A leucine on one of the target's helices sits at the heart of this site, where all three CDRs of the starting nanobody converge. The target is the abortive infection protein AbiEi from Bifidobacterium longum, possibly just one domain of it. All structures here are models, and each verdict rests on a computed interface rather than a measured affinity.

Target sequence: MSTRATEAESVLKEHMGYLPVSEMERRGVSRTEISRFVREAKLEKAAKGLYVSPNAESDPLFELQYRYPKAIFFA

Starting nanobody: QVQLVESGGGLVQTGDSLRLSCAASGRVSGYRFLGWFRQAPGKERELVAAIERKRDTAYYADFAKGRFTISRDNAKNMLYLRMSSLKPEDTAVYYCAALNLQGDEDDDDPDEYWGQGTQVTVSS

Co-folded model of the target and the binder:
Amino acid sequence: MSTRATEAESVLKEHMGYLPVSEMERRGVSRTEISRFVREAKLEKAAKGLYVSPNAESDPLFELQYRYPKAIFFA
Amino acid sequence: QVQLVESGGGLVQTGDSLRLSCAASGRVSGYRFLGWFRQAPGKERELVAAIERKRDTAYYADFAKGRFTISRDNAKNMLYLRMSSLKPEDTAVYYCAALNLQGDEDDDDPDEYWGQGTQVTVSS
Repeated sequence: MSTRATEAESVLKEHMGYLPVSEMERRGVSRTEISRFVREAKLEKAAKGLYVSPNAESDPLFELQYRYPKAIFFA
Repeated sequence: QVQLVESGGGLVQTGDSLRLSCAASGRVSGYRFLGWFRQAPGKERELVAAIERKRDTAYYADFAKGRFTISRDNAKNMLYLRMSSLKPEDTAVYYCAALNLQGDEDDDDPDEYWGQGTQVTVSS
């Protein structure tokens, strides 16, 4: 498993099965590497800049908050 | 493929209540969330409230929580925003929308507005 895959697996665990592109970039993973991991791990696009494992539980509040970050949302 | 028509705006006084309505038609099932945005003069458009179609779970911006209620009548394909305790700061054009969380790379707002908006003006 490559170092990029190890970083992505760590991010998925920290974010309950979500992969924020911004967090991967903060860790120094290129967009090309992120795209490759997304394809190979079969992640789905949950929102702009946000991917999710097909095995993760849905978190609609997190997805809304990520897509519209200028406001704070509550259920 | 979705048409959204807002109504119910108007001029009201501080403290009043008002219910906005949105008639939806077309392929609403293609969108996970429906919602309301607002835009005041000179300000960026902001999401007020959203409702997840499948579960009818509502989500609110902090300024709306406790004062606004989003709801749906699935049988009539209607979306509502009940606003209470209105303040002059709530003055804006209110838009009904189907939310595009996945948005295109260069967009900073929802891509799809099917409504023309309804003006809400709250006088002091």

Numbering is sequential along each chain, not by an antibody scheme, and all mutations are in the binder. That leucine is the target's Leu64, which forms a hydrophobic patch with Pro60 and Leu61. The binder's CDRs cover this patch, while its framework lies against the target's Tyr68 and Ile72 to Ala75. Each mutant is compared with the baseline, the best design so far.

The first mutant combines F33S, Y59F and L101M, and is predicted to impair binding. The binder's Phe33, Tyr59 and Leu101 all rest on the target's Leu64, and Tyr59 also covers Pro60, Leu61 and Ala75. The mutant has no reliable pose, so its contacts are unknown. Serine removes the most nonpolar surface, making F33S a plausible but unproven cause.

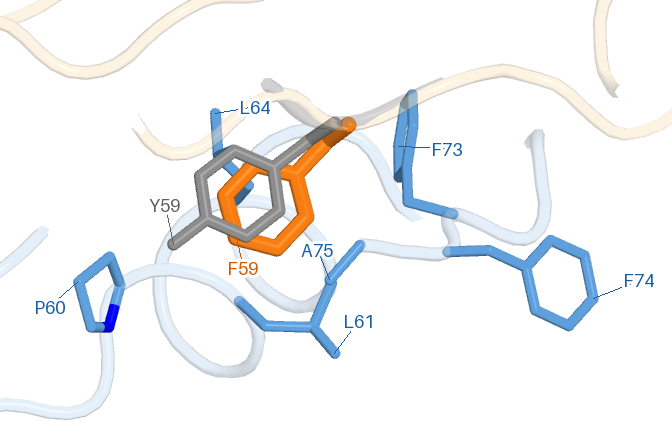
Y59F overlaid on the baseline pose near target Pro60, Leu61, Leu64 and Ala75, with the old side chain gray, the new one orange and target residues blue. The close-ups each come from a single predicted structure, whose polar contacts are dashed; the discussion ignores those that don't recur across predictions.

With Y59R, E105Y and D107I, predicted affinity is far lower, and the placement is again uncertain. The binder's Glu105 and Asp107 in CDR3 have no stable contacts to lose. Suspicion falls on Arg59, which would bring a charge onto the hydrophobic patch in place of a flat ring.

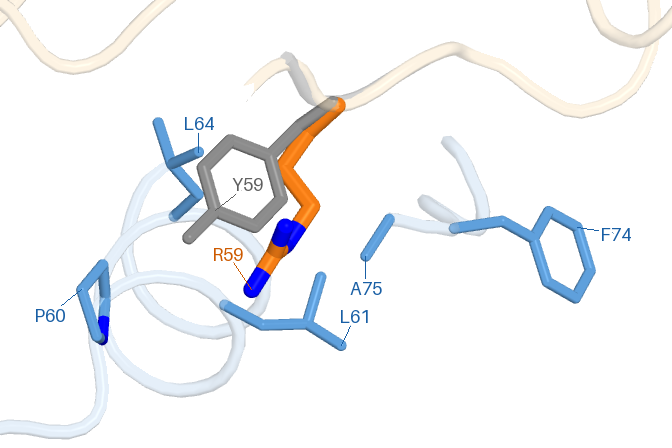
Y59R overlaid on the baseline pose, with target Pro60, Leu61, Leu64, Phe74 and Ala75.

R32P with L101V scores far below the baseline and yields no dependable pose. The binder's Arg32 in CDR1 makes a salt bridge to the target's Glu63 and a hydrogen bond to Ser58, and proline's side chain can make neither. Valine may also fall short of the target's Ala47, Leu64 and Arg67, which the binder's Leu101 reaches.

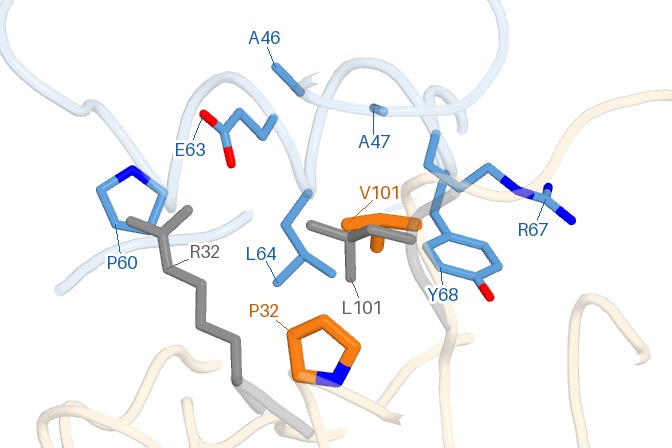
L101V and R32P, with target Ala47, Pro60, Glu63, Leu64 and Arg67.

Three CDR3 mutations, L99I, L101P and Q102R, are together predicted to impair binding. In the baseline, binder Leu99 only grazes the target, Leu101 pairs backbones with target Lys48, and Gln102 hydrogen-bonds with target Lys45. Proline lacks a backbone NH, and arginine adds positive charge near lysines. Either could matter, but the modelled pose is too uncertain to tell.

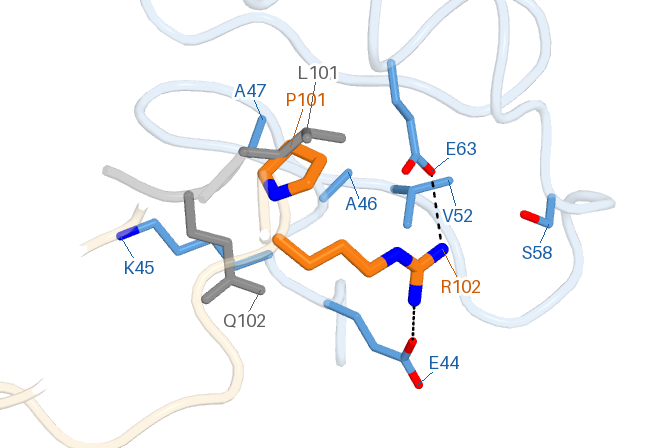
L101P and Q102R, with target Glu44, Lys45, Ala46 and Ala47.

The combination of G103M, D107E and P110G, also in CDR3, is predicted to improve binding. Binder Gly103 only brushes the target's Lys45 and Lys48, whereas Met103 hydrogen-bonds to Lys45 through its backbone. The binder's Glu105 also comes to rest against target Lys48. Positions 107 and 110 make no lasting contact before or after. Removing a glycine and a proline may let the loop settle differently, though no single mutation can be credited. All three enter the baseline.

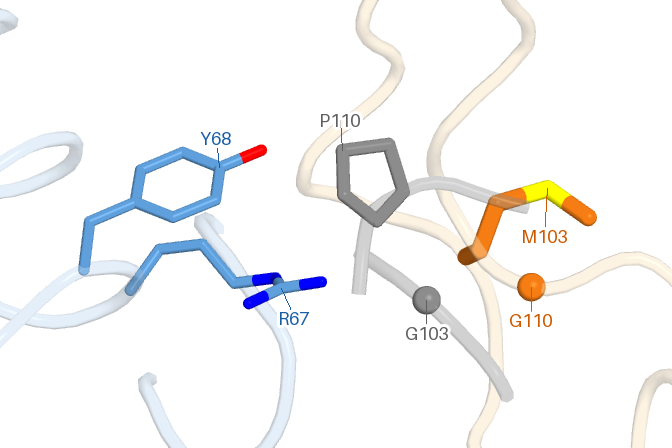
G103M and P110G, with target Arg67 and Tyr68.

Pairing Y59I with Q102R gives much lower predicted affinity and no trustworthy pose. Isoleucine is hydrophobic but probably cannot span the target from Pro60 to Ala75 as the tyrosine does. The binder's Gln102, which hydrogen-bonds to the backbone of target Lys45, is replaced too, so the two effects cannot be separated.

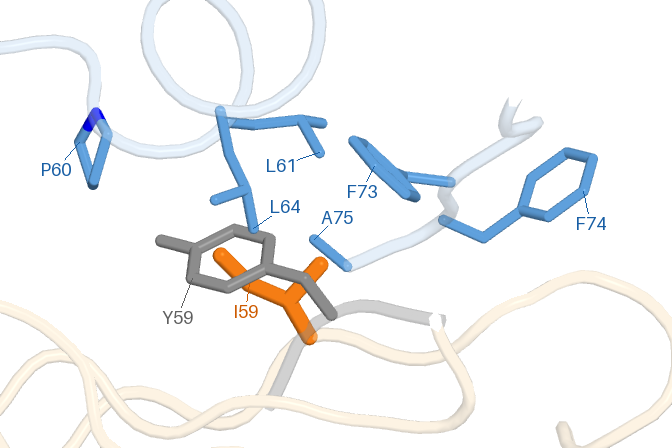
Y59I, with target Pro60, Leu61, Leu64, Phe74 and Ala75.

A50W with M103E is predicted to impair binding severely. The binder's Ala50 in CDR2 lightly touches target Leu64, and tryptophan may not fit in a space already lined by other side chains. Binder Met103 bonds through its backbone, which glutamate retains, so that contact offers no explanation. No convincing pose emerges to test either point.

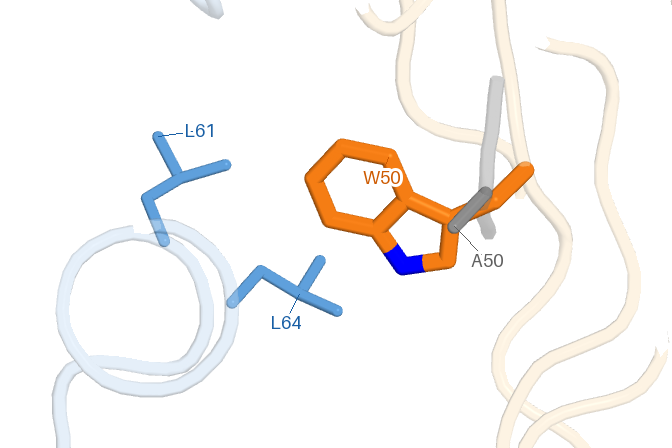
A50W, with target Leu61 and Leu64.

The mutant carrying F33Y, Y59V and D111Y scores far below the baseline, with its placement unresolved. Valine would cover less of the hydrophobic patch than Tyr59, and Tyr33 brings a hydroxyl toward it. D111Y also removes an acid that, in this baseline, forms a salt bridge from CDR3 to the target's Arg67.

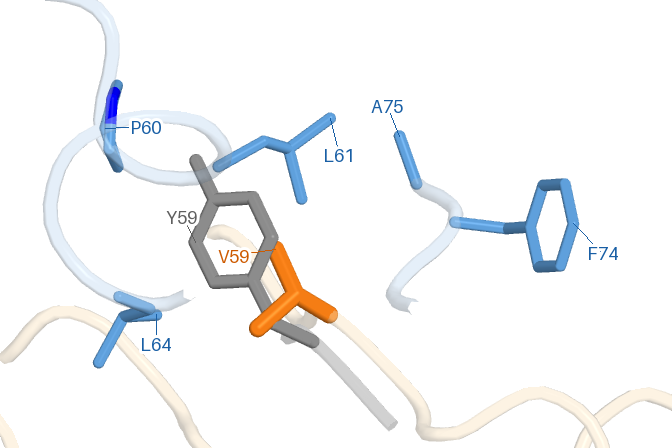
Y59V, with target Pro60, Leu61, Leu64, Phe74 and Ala75.

Predicted affinity is far lower for D104K with D111E. The binder's Asp104 lies at the fringe of target Lys45, where a lysine could be repelled. Glu111 keeps the charge that pairs with target Arg67, but its extra length may disturb the geometry. Both are inferences, since the mutant cannot be positioned reliably.

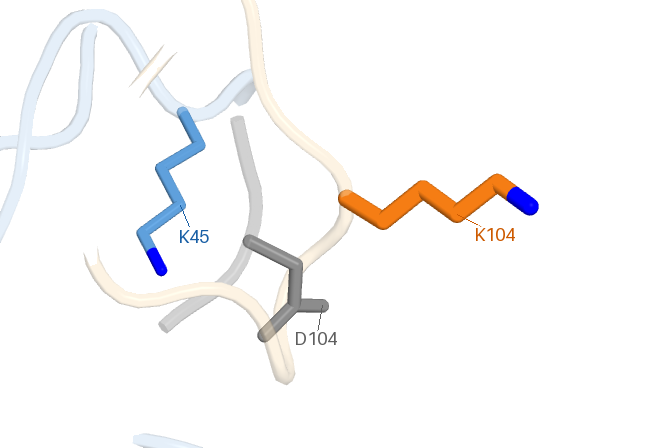
D104K, with target Lys45.

F33W with D104G is predicted to impair binding. The binder's Trp33 sits on target Pro60 and Leu64 just as Phe33 does, so the larger ring finds no new partner. Binder position 104 trades a glancing contact with target Lys45 for one with Lys48. Binder Gln102 now leans on target Lys45 but loses its hydrogen bond there, while binder Glu105 leaves target Lys48 and binder Ala61 leaves target Phe73. A loosened CDR3 could account for part of the decline.

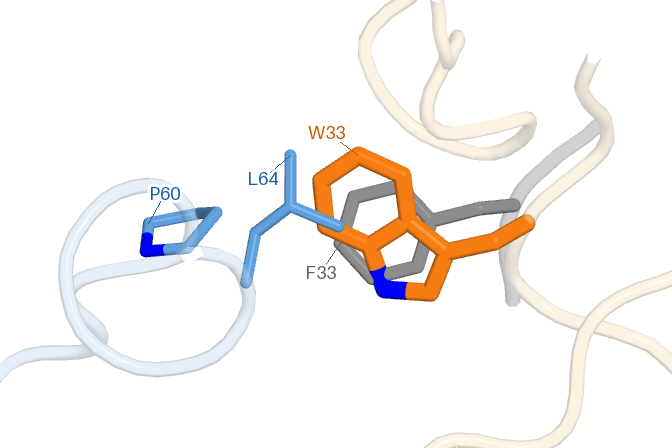
F33W, with target Pro60 and Leu64.

E52Y with D104E scores above the baseline. In CDR2, the binder's Glu52 lies against target Pro60, and Tyr52 keeps that contact while adding a hydrogen bond to Ser58. Tyrosine suits this boundary, offering a ring to the proline and a polar tip to the serine. Binder Arg32 gives up target Ser58 and gains a salt bridge to target Glu44 and contact with Ala46, while binder Phe33 extends to target Glu63. Binder Glu104 just reaches target Tyr51. The framework loses its salt bridge to target Lys70 and the contact between binder Ala61 and target Phe73. Tyr52 seems the likelier contributor, but it is not tested alone, and both mutations are carried forward.

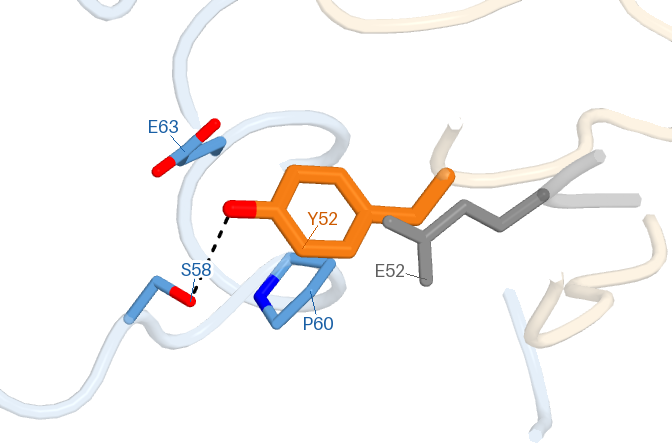
E52Y, with target Ser58, Pro60 and Glu63.

Together, Y52N, L101M and E112Q are predicted to impair binding greatly, and they leave no credible pose. Asparagine lacks the ring and reach of the binder's Tyr52. Binder Glu112 in CDR3 now forms a salt bridge with target Arg67 and a hydrogen bond with Tyr68, and glutamine cannot supply the charge. Binder Leu101 only skims target Lys45 in this baseline, so it has little contact to lose.

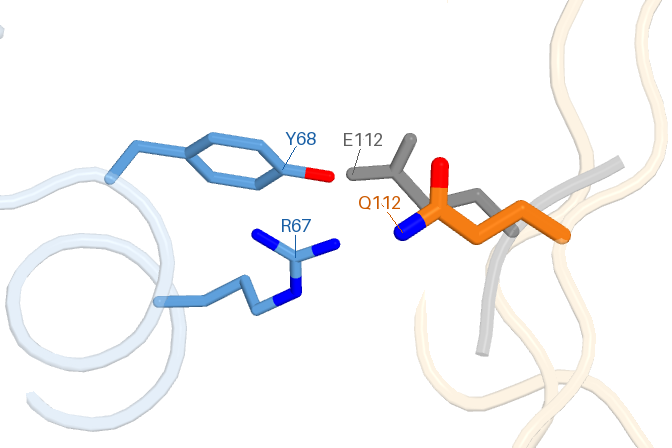
E112Q overlaid on the baseline pose, with target Arg67 and Tyr68.

For N100F with E104Y, predicted affinity is much lower. The binder's Asn100 hydrogen-bonds to the backbone of target Ala46 and rests on Ala47, whereas Phe100 holds no persistent contact. Binder Tyr104 lands on the target's Arg39 and Lys42, away from Tyr51, and binder Leu99 loses target Tyr68. CDR3 appears displaced, perhaps because a phenyl ring cannot satisfy the exposed backbone as an amide does.

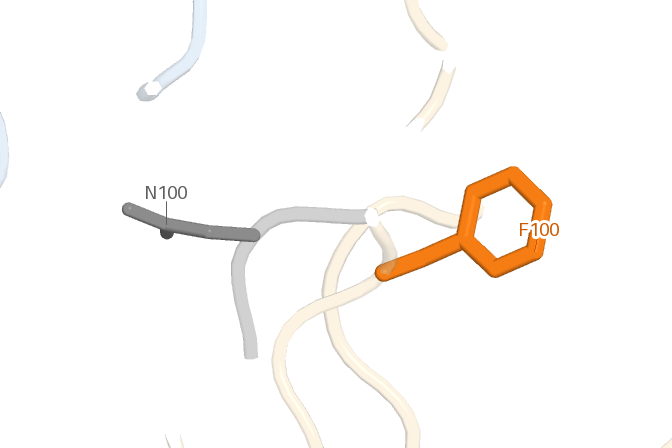
N100F, with the baseline binder overlaid on the mutant's pose.

Y52T with M103D scores far below the baseline and gives no clear pose. Threonine has a hydroxyl but is probably too short to serve both Pro60 and Ser58 on the target. Reach could therefore explain why Tyr52 looks preferable to glutamate, asparagine and threonine, alongside its ring. Binder Met103 now makes only marginal contact with target Lys45, so any cost of the aspartate is unexplained.

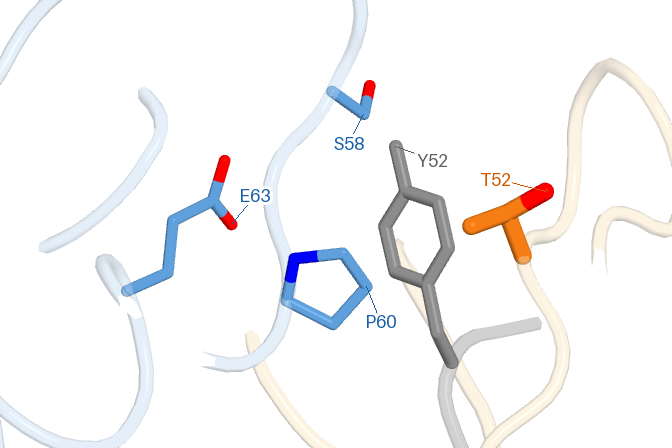
Y52T, with target Ser58, Pro60 and Glu63.

L101P with E105D is predicted to improve binding. Binder Pro101 grazes target Lys45 as Leu101 does, and position 105 has no stable partner in either form. The gain appears next door, where binder Asn100 adds a hydrogen bond to the backbone of target Glu63. Proline may steady the loop in a shape that favors this bond. The earlier mutant containing L101P had different companion mutations, and its baseline had Leu101 well engaged with the target, which may explain the contrast. Both mutations join the baseline.

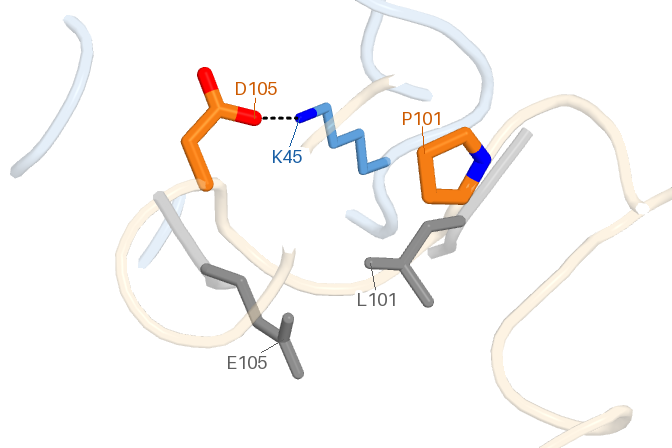
L101P and E105D, with target Lys45.

R32F with F33V lowers predicted affinity sharply, and the pose becomes unreliable. The binder's Arg32 bridges the target's Glu44 and Glu63, which phenylalanine cannot do. Valine would cover less of target Pro60, Glu63 and Leu64 than the binder's Phe33. Both readings fit the other variants at these positions, but neither is isolated.

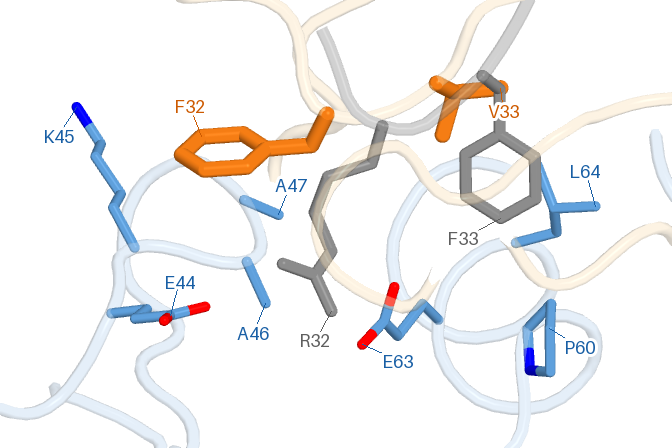
R32F and F33V, with target Glu44, Ala46, Pro60, Glu63 and Leu64.

The best design carries E52Y, L101P, G103M, D104E, E105D, D107E and P110G. It scores far above the starting nanobody, although its modelled interface is only moderately confident.

Final nanobody: QVQLVESGGGLVQTGDSLRLSCAASGRVSGYRFLGWFRQAPGKERELVAAIYRKRDTAYYADFAKGRFTISRDNAKNMLYLRMSSLKPEDTAVYYCAALNPQMEDDEDDGDEYWGQGTQVTVSS

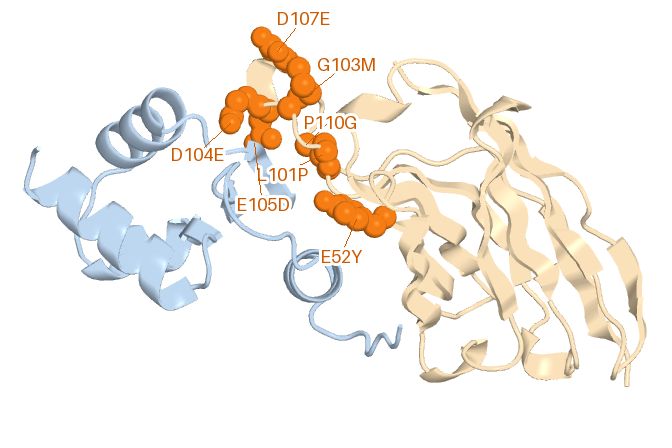
The whole final complex, with the target pale blue, the binder pale orange and side chains that differ from the start as orange spheres.

The predictions favor a binder that covers the target's Pro60, Leu61 and Leu64 with aromatic rings. Binder Phe33 and Tyr59 do this beside a small Ala50, and Tyr52 extends the cover to a hydrogen bond with target Ser58. Around that core, charges are matched: binder Arg32 meets target Glu44 and Glu63, binder Lys54 also meets Glu44, and binder Glu112 meets target Arg67. CDR3 supplies a small amide, Asn100, for the backbone of target Ala46 and Glu63, and Glu104 for a hydrogen bond to target Tyr51. The unmutated framework completes the interface, with binder Phe37 and Leu47 on target Tyr68, and binder Tyr60 and Asp62 pairing backbones with target Phe74 and Ile72.

The predictions disfavor mutants that shrink the binder's rings at 33, 52 or 59, add bulk at 50 or 100, remove the charge at 32 or 112, or put positive charge at 102 or 104 near the target's Lys45. Even conservative swaps at 33 and 59 appear only in lower-scoring mutants. Because every mutant combines mutations, these preferences are inferences, and those in CDR3 may depend on the shape of the loop.